Variants of a minibinder against lipoate--protein ligase

The target is lipoate--protein ligase (LplA) from Nitrososphaerota.

Target sequence: MLEKRVDMKFSKIRVLETGHNPGSWNMALDEVLMNGVGEVPILKIYGWKPSCVSIGYFQSMDEEVNLEKCKEMGIDSVRRITGGGAVFHESELTYSFISRNYPQSIMQSYEMVCEMLTLTLKKLGFDAKFSPLNDIIVGGRKVCGNAQTRKKGVLLQHGTMLLDVNVEKMFTVLKVPKEKISDKAIEDVKQRVFGIGKKFELVASAMKDSASETFSADLSFEDITEEEERQRRTLDSEKYSSKEWNFKR

Starting binder sequence: VRLSVKLVPARGSRQVFIWSVTDDGDMITSVVRIYPDDTDDDVRAAVEKAVDELSDEGDVTVTHETLD

Co-folded model of the target and the binder:
């Protein structure tokens, strides 16, 4: 039984299920939502199509991503506004949680959102545990990784719940120094991550139930507004699709 | 950019938690994951890479904290 350490409540959560979109689309919308969020937090649930490699805010695209292989395989790339390492997005459910109200402590704010994620996995039949600061573990293996940023008083935490994992493909699209590539390195990754093997819609349903339960919130199921879509298109073209942003390192 | 670095004990792994505060007051978190079979040199290299990636954003202040 999980011991709850952070008790945050919201009367309402705005839920956006945006489907599967390109990486620049997804990341641009995250920033639009951060810029516009009021007192009602947002939970966005989504996937990636085409598959995508995202890099963290501080990383170098050229150092982290095999762009020639990505082009050959129809895989996009994008820079996030959150930190952390490169992530290959394919068979997963991704969420973004956006709020003006959150614990000041970084640890507690990760715990707040990860409590929802842990409950999601419990509802799906997994004995999931929060591994501070930013991972959810099942049987010693990572099933959900998370990253967070705070901008002008707004928290964005987003993360990916792995449905299936193709480690060989991951090593193909990410640049790994030649001396570090080995059968052992590939097998070591397979021992540390786990795809839960559930359908996207089942996980999404469990996550929505968990959000309501964790935060004691009524869910408001909505679409993005015309203004949000207009802002998303602008931010996508001017920033998240641009070489200036993606290759700023 | 001000960088803070904390060592975070984690079950089944060790993590170095890094966060930065930009001149605008924005905060970005990053985590360097340490695996059980990493050597001390592997850990040092991973932390140094993360700090180098962050240092191009301006001044770096490194602090050490234990998170409970």
């Amino acid at each position: 039984m999980l011991e709850k350490r952070v008790d945050m409540k919201f009367s309402k959560i705005r839920v956006l299920e945006t489907g599967h979109n390109p990486g620049s689309w997804n990341m641009a919308l995250d920033e639009v939502l951060m810029n516009g969020v009021g007192e009602v937090p947002i939970l966005k649930i989504y996937g990636w199509k085409p598959s995508c490699v995202s890099i963290g805010y501080f990383q170098s695209m050229d150092e982290e991503v095999n762009l020639e292989k990505c082009k050959e395989m129809g895989i996009d790339s994008v820079r996030r506004i959150t930190g952390g390492g490169a992530v290959f997005h394919e068979s997963e459910l991704t969420y973004s949680f956006i709020s003006r109200n959150y614990p000041q402590s970084i640890m507690q704010s990760y715990e707040m959102v990860c409590e929802m994620l842990t409950l999601t996995l419990k509802k799906l039949g997994f004995d999931a545990k929060f591994s501070p600061l930013n991972d959810i573990i099942v049987g010693g293996r990572k099933v959900c990784g998370n990253a967070q940023t705070r901008k002008k008083g707004v928290l964005l935490q987003h993360g990916t719940m792995l449905l299936d994992v193709n480690v060989e493909k991951m090593f193909t699209v990410l640049k790994v120094p030649k001396e570090k590539i080995s059968d052992k390195a590939i097998e070591d990754v397979k021992q540390r991550v786990f795809g839960i093997g559930k359908k996207f819609e089942l996980v999404a349903s469990a996550m929505k139930d968990s959000a309501s339960e964790t935060f004691s919130a009524d869910l408001s199921f909505e679409d993005i507004t015309e203004e949000e879509e207009r802002q998303r298109r602008t931010l996508d073209s001017e920033k998240y699709s641009s070489k200036e942003w993606n290759f700023k390192r | 950019v001000r960088l803070s670095v904390k060592l975070v004990p984690a079950r089944g792994s060790r993590q170095v938690f890094i966060w930065s505060v930009t001149d605008d007051g924005d905060m970005i978190t990053s985590v360097v994951r340490i695996y059980p079979d990493d050597t001390d040199d592997d850990v040092r290299a991973a932390v140094e890479k993360a700090v180098d990636e962050l240092s191009d954003e301006g001044d770096v202040t490194v602090t050490h904290e234990t998170l409970d």

All structures are computed, and every statement about binding rests on a predicted score for the interface, not on a measurement.

1. With Q15F/W19M/T29F, the modelled interface improves, and this variant becomes the baseline. Binder Phe29 gives up the threonine's hydrogen bond to target Tyr110 but keeps the backbone pairing with Gly83 and Gln148, and its ring lies among Ile106, Tyr110, Gln148 and Arg150. Binder Phe15 settles against target Pro132 and Leu133, while Met19 only grazes target Ile106, where the tryptophan rested. Added nonpolar contact may explain the gain, but the pose shifts and no replacement is tested alone.

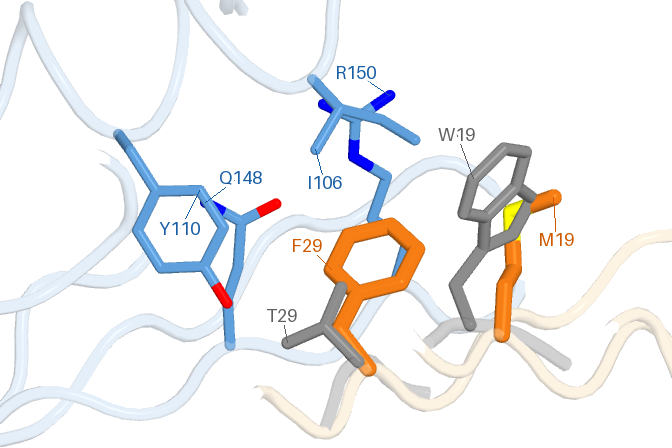
T29F and W19M, with old side chains in gray, new ones in orange, and target Ile106, Tyr110, Gln148 and Arg150 in blue. Here and below, any dashes link polar atoms that lie close in one sampled model; the description keeps to bonds found in a majority of the models.

2. S13N/T22S is expected to enhance affinity and is carried forward. Both positions lie on the binder's second strand. Asn13 loses the serine's hydrogen bond to the backbone of target Pro132, and position 22 has no lasting contact before or after. Binder Ile18 now meets target Phe58, but other contacts disappear, leaving the gain unexplained.

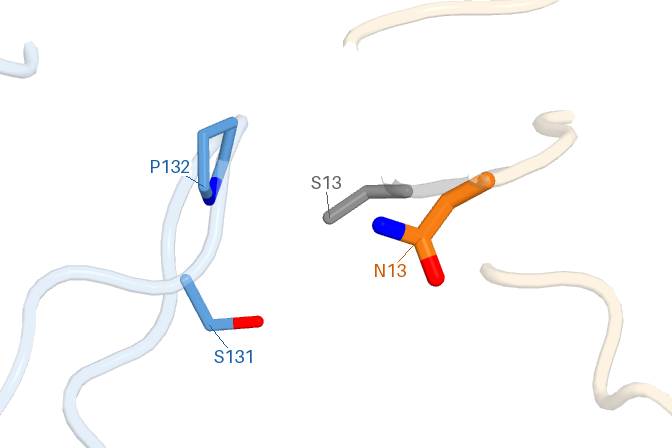
S13N beside target Ser131 and Pro132.

3. The reversion F15Q is far inferior by the score and is discarded. The binder's phenylalanine rested on target Pro132, whereas glutamine only brushes the stretch from Pro132 to Asp135. The binder shifts, and its Arg11, Ile18 and Val31 lose their packing with target Pro132, Phe58 and Leu133, respectively. In this background, the ring appears to steady the pose.

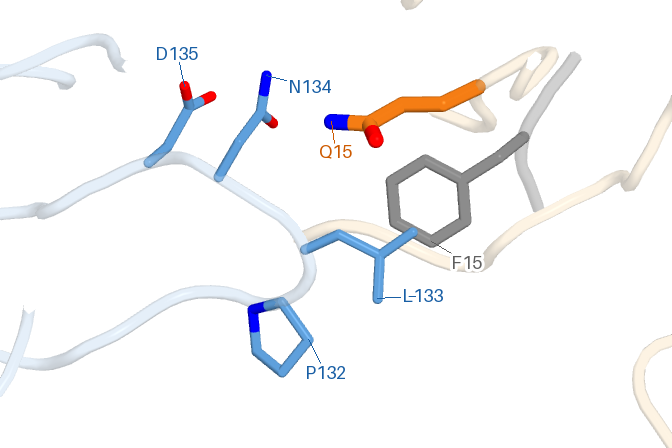
F15Q with target Pro132, Leu133, Asn134 and Asp135.

4. R11K leaves predicted affinity essentially unchanged, so the baseline keeps arginine. Lysine in this binder loop still reaches target Pro132 but loses the contact with Met107 and the salt bridge to Glu111. Those interactions seem dispensable here, at least while a long, positive side chain remains.

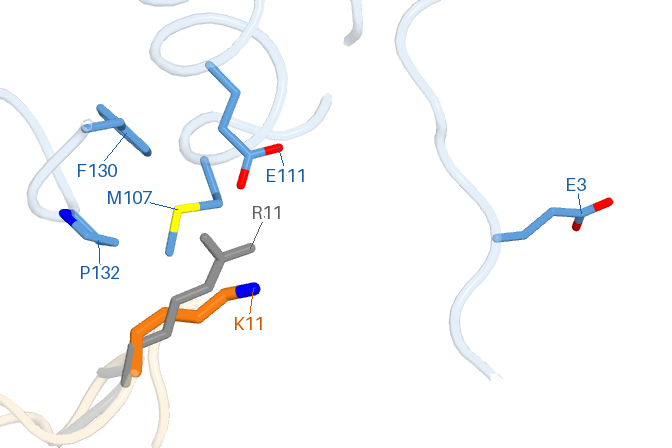
R11K near target Glu3, Met107, Glu111 and Pro132.

5. A10V/M27L scores about level with the baseline and is not retained. On the binder's third strand, Leu27 preserves the methionine's backbone hydrogen bonds to target Thr149 and Arg150 and adds contact with Ile106. Binder position 10 stays marginal. Main-chain bonding can be supplied by either residue, which may explain the tolerance.

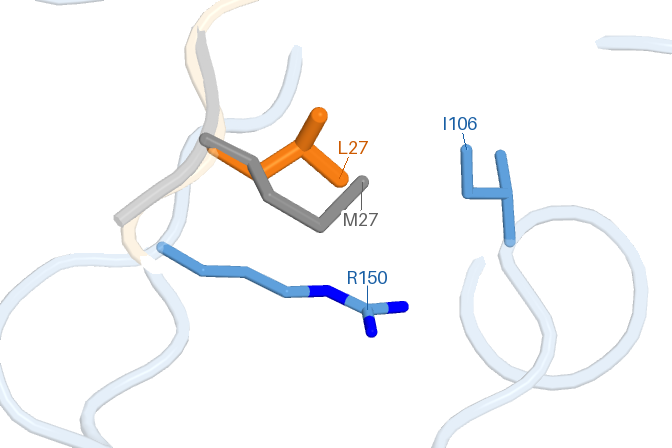
M27L with target Ile106 and Arg150.

6. With F29L/R33Y, the modelled interface deteriorates sharply, and the baseline stands. Binder Arg33 formed a salt bridge with target Asp135 and hydrogen bonds with Ser131 and the Pro132 backbone; the uncharged tyrosine finds no stable partner. Binder Leu29 still contacts target Ile106, Tyr110 and Gln148. Loss of the arginine's polar network is the likelier cause, although the replacements are not separated.

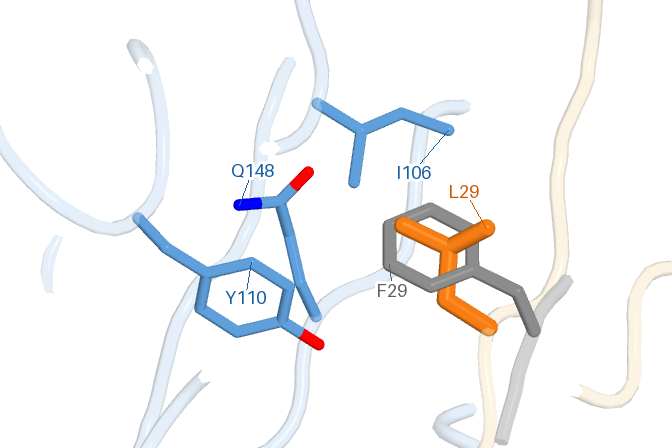
F29L among target Ile106, Tyr110 and Gln148.

7. The P9R variant is expected to be a stronger binder and becomes the baseline. Neither proline nor arginine at this first-strand position makes lasting contact with the target. Binder Phe15 regains contact with target Leu133, so the effect may be indirect, perhaps through release of the constraint that proline places on a strand.

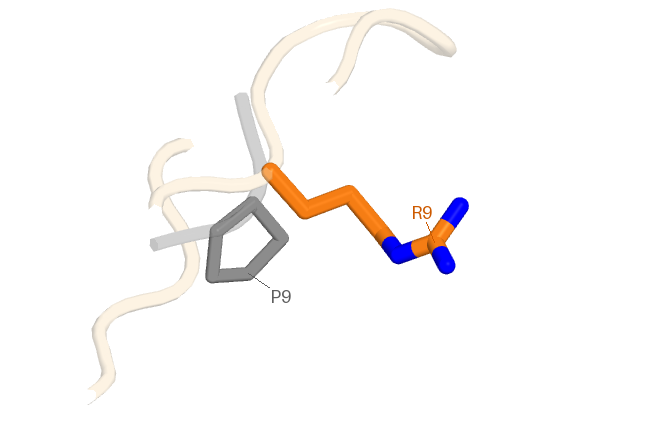
P9R, with no target residue near enough to be drawn.

8. D26Y/L67Q is expected to reduce affinity and is dropped. Binder Tyr26 spreads over target Met34, Ile81, Thr149 and Lys151 but lacks the aspartate's hydrogen bond to the Lys152 backbone. Binder Phe29 also loses contact with target Tyr110, while position 67 remains peripheral. A small acidic residue may suit this lysine-bearing site better than a broad ring.

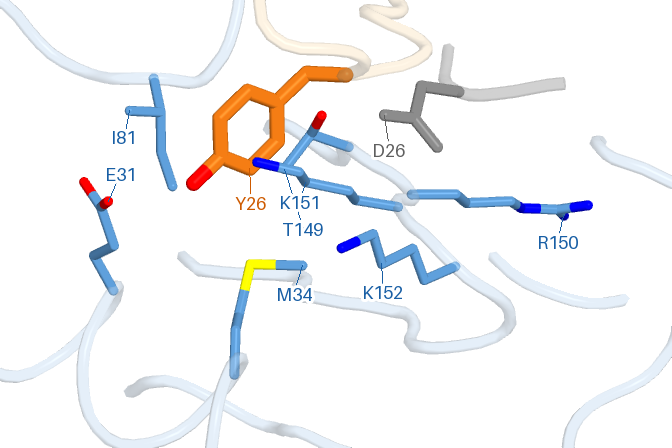
D26Y with target Met34, Ile81, Thr149, Lys151 and Lys152.

9. N13Q/E53L is inferior by the score, and neither replacement is kept. On the binder's helix, Leu53 removes a negative charge close to target Glu64 and makes a backbone hydrogen bond to Arg249, but loses the glutamate's packing against Phe58 and Gln59. Binder position 13 hardly engages the target in either form, and nearby Arg11 loses its salt bridge to target Glu111. The losses apparently outweigh any relief of repulsion.

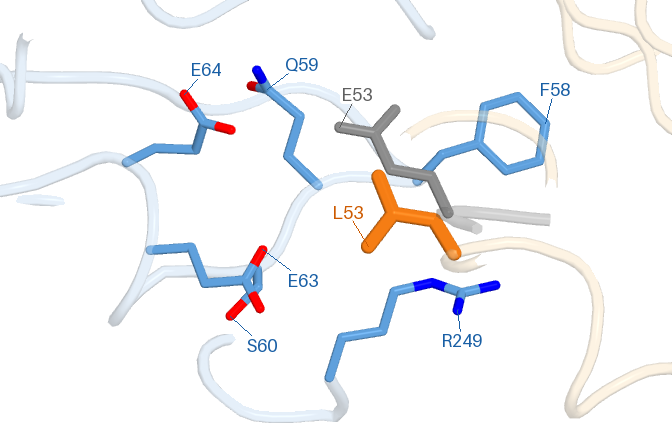
E53L near target Phe58, Gln59, Glu64 and Arg249.

10. M19F is expected to give a weaker binder, so methionine stays. Binder Met19 lightly touches target Ile106, whereas phenylalanine makes only a glancing contact with Phe58. The rigid ring gains no substantial packing, but such faint contacts do not establish why it fares worse.

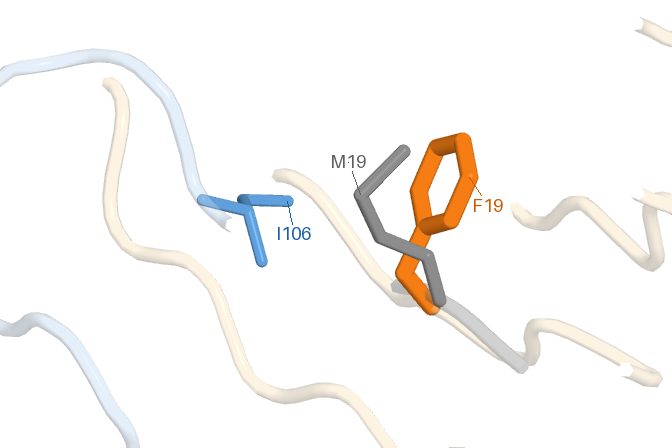
M19F beside target Ile106.

11. F15Q/F17L/F29L is superior by the score, and all three replacements enter the baseline. Binder Gln15 now lies against target Leu133 and hydrogen-bonds to its backbone, while Leu17 keeps contact with target Leu133 but leaves Ile106. Binder Leu29 loses contact with target Tyr110 and pairs through its backbone with Gly83 and Gln148. Elsewhere, binder Asn13 bonds to the target Pro132 backbone, and binder Met19 and Val31 meet target Ile106 and Tyr110, respectively. F15Q was very costly alone in variant 3, so its effect depends on its neighbours; the smaller leucines may let the sheet settle into better hydrogen-bonding positions.

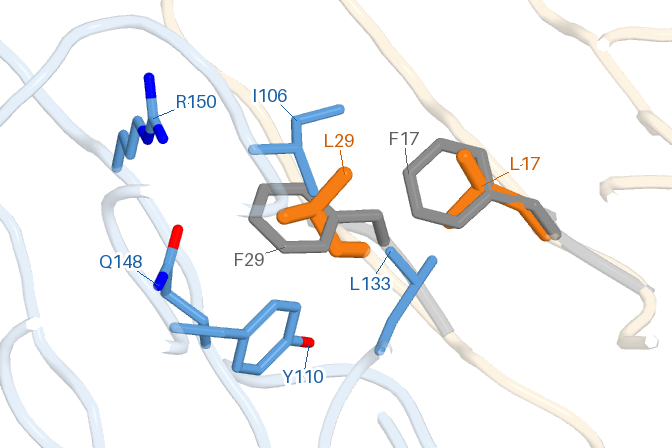
F29L and F17L with target Ile106, Tyr110, Leu133 and Gln148.

12. N13S/L17F/L29T, which restores three starting residues, makes the modelled interface deteriorate markedly and is rejected. Binder Ser13 lacks the asparagine's hydrogen bonds to target Ser131 and Pro132. Binder Thr29 loses the leucine's packing with target Ile106 and Gln148, and its backbone pairing moves from Gln148 to Gly84. Although binder Phe17 reaches target Leu133 and Asn134, the pose changes, detaching binder Arg11 from target Met107, Glu111 and Pro132 and bringing binder Arg14 near the like-charged target Arg192. No single replacement can be blamed.

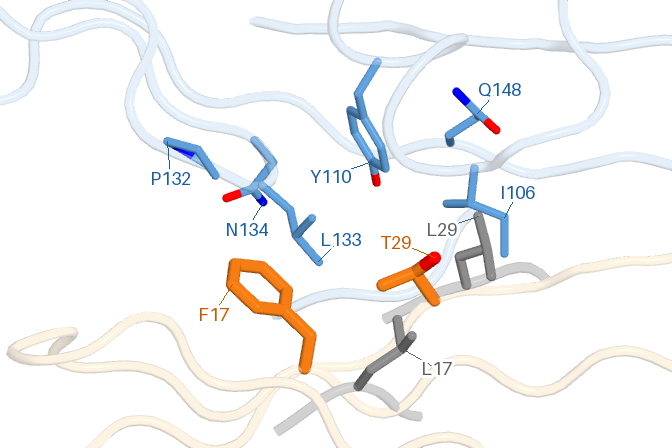
L29T and L17F with target Ile106, Tyr110, Leu133, Asn134 and Gln148.

13. N13S/M19V/L29T is expected to reduce affinity greatly, leaving the baseline in place. Binder Thr29 hydrogen-bonds to target Tyr110 and the Gln148 backbone but no longer reaches Ile106, which binder Val19 still contacts. Binder Ser13 keeps the bond to target Pro132 and loses that to Ser131, and binder Arg11 loses the same partners as before. Variants 12 and 13 share N13S/L29T, suggesting that one or both of these replacements are costly.

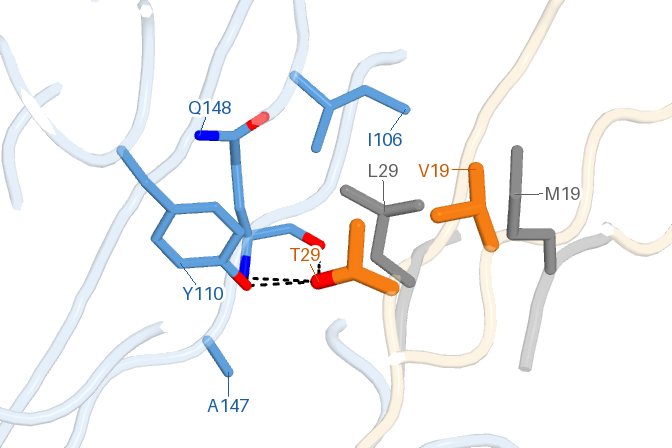
L29T and M19V near target Ile106, Tyr110, Ala147 and Gln148.

14. The N13V/M27W/V31M variant is expected to be a much weaker binder and is set aside. Binder Trp27 extends its packing to target Gln148 and Thr149, and binder Met31 reaches target Leu133. However, the binder's Gln15 and Leu17 both lose their hold on that leucine, and its Val13 cannot form the asparagine's side-chain hydrogen bonds. Extra bulk on the third strand may displace the second, though the loss of Asn13 could matter as much.

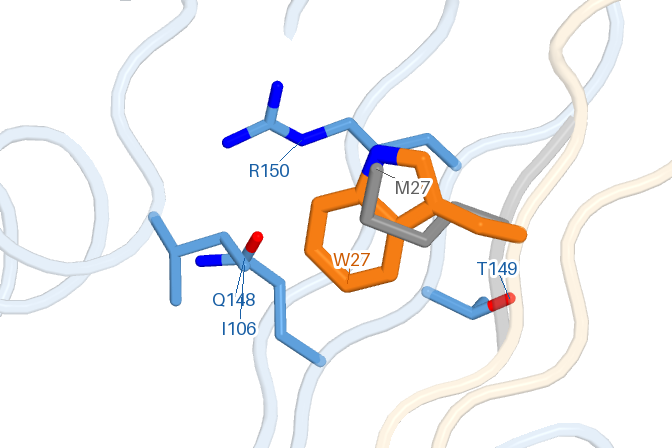
M27W with target Ile106, Gln148, Thr149 and Arg150.

15. I18G improves the modelled interface and joins the baseline. Removing this second-strand side chain abolishes its contact with target Phe58. Binder Leu17 also leaves target Leu133, while binder Leu29 gains contact with target Tyr110. The sheet may seat itself more favorably, but the contacts do not clearly account for the gain.

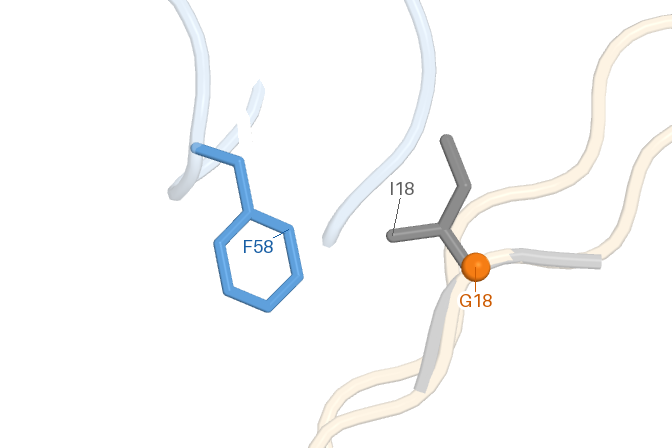
I18G beside target Phe58.

16. With D26W/E53I, the modelled interface deteriorates, and the pair is not adopted. Binder Trp26 contacts target Tyr57, Ile81 and Lys151 and trades the hydrogen bond to Lys152 for one to Thr149. Binder Ile53 retains target Phe58 but loses Gln59, and the salt bridge from binder Lys49 to target Glu64 disappears as one forms from binder Glu57 to target Arg249. Together with variants 8 and 9, this hints that these acidic positions are poorly served by hydrophobic residues, although neither is changed alone.

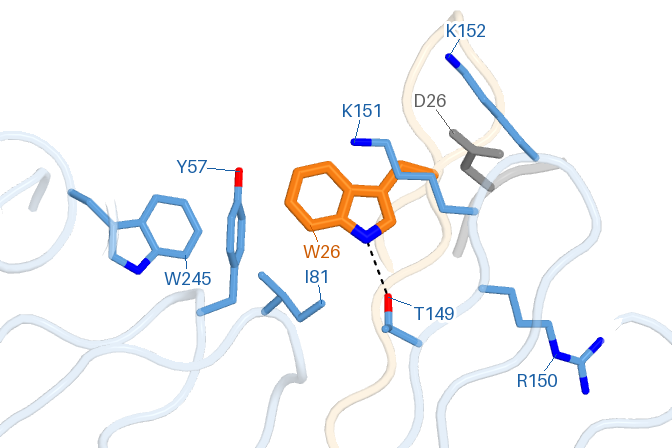
D26W among target Tyr57, Ile81, Thr149, Lys151 and Lys152.

17. I28F/S30P/E53N is greatly inferior by the score and is discarded. The binder cannot be placed reliably, so only the former contacts can be read. Its Ile28 lay against target Tyr57, Phe58 and Thr82, its Ser30 hydrogen-bonded to the target Gly84 backbone, and its Glu53 touched target Phe58 and Gln59. Proline lacks a backbone amide hydrogen and could distort the pairing strand, though the other replacements may contribute.

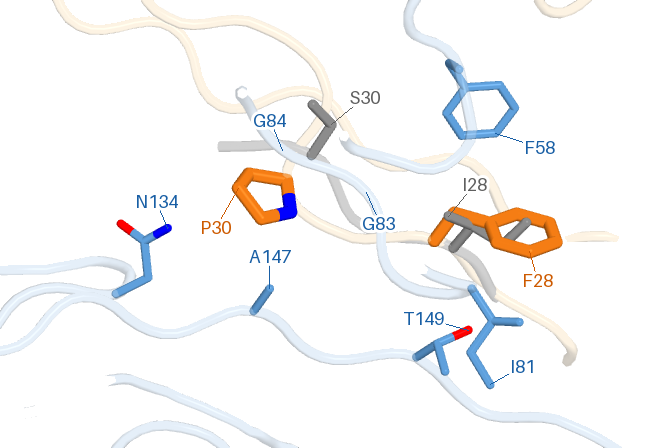
I28F and S30P with target Phe58, Ile81, Gly83 and Gly84.

18. R11I/D37A/E53A is expected to reduce affinity severely, and the baseline is retained. The prediction yields no dependable binding geometry. The replacements remove the salt bridges from binder Arg11 to target Glu3 and Glu111 and from binder Asp37 to target Arg192, along with most of the binder's Glu53 side chain. These charged residues may jointly help to orient the binder.

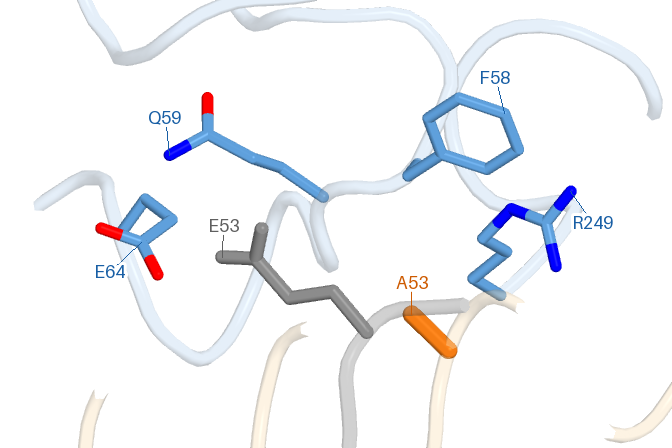
E53A near target Phe58, Gln59, Glu64 and Arg249.

The best design is variant 15, which differs from the start by P9R/S13N/F17L/I18G/W19M/T22S/T29L. It is far superior to the starting binder by the score, and its interface is predicted with confidence.

Final binder sequence: VRLSVKLVRARGNRQVLGMSVSDDGDMILSVVRIYPDDTDDDVRAAVEKAVDELSDEGDVTVTHETLD

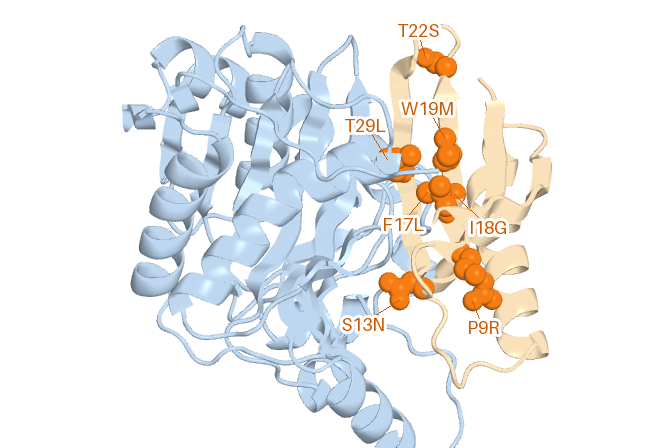
The final complex, with the target in pale blue, the binder in pale orange and side chains that differ from the start as orange spheres.

The predictions favor a binder whose third strand pairs through its backbone with target Gly83, Gln148 and Arg150 and carries medium-sized nonpolar side chains. Binder Leu29 faces target Ile106 and Tyr110, binder Ile28 faces target Tyr57 and Phe58, and position 27 accepts methionine or leucine. Along target Ser131 to Asp135, they favor hydrogen-bonding side chains at binder Asn13 and Arg33, with Gln15 suitable when positions 17 and 29 are leucine. On the binder's second strand, methionine is preferred to phenylalanine at 19, and glycine to isoleucine at 18. Around this core, the favored designs keep a long positive residue at binder position 11 and acidic residues at 26, 37 and 53.

The predictions disfavor variants with aromatic residues at binder positions 26, 27, 28 or 33, proline at 30, hydrophobic residues at 53, or a return to Ser13 with Thr29. These cautions come from combined replacements, so they apply less certainly to any one position.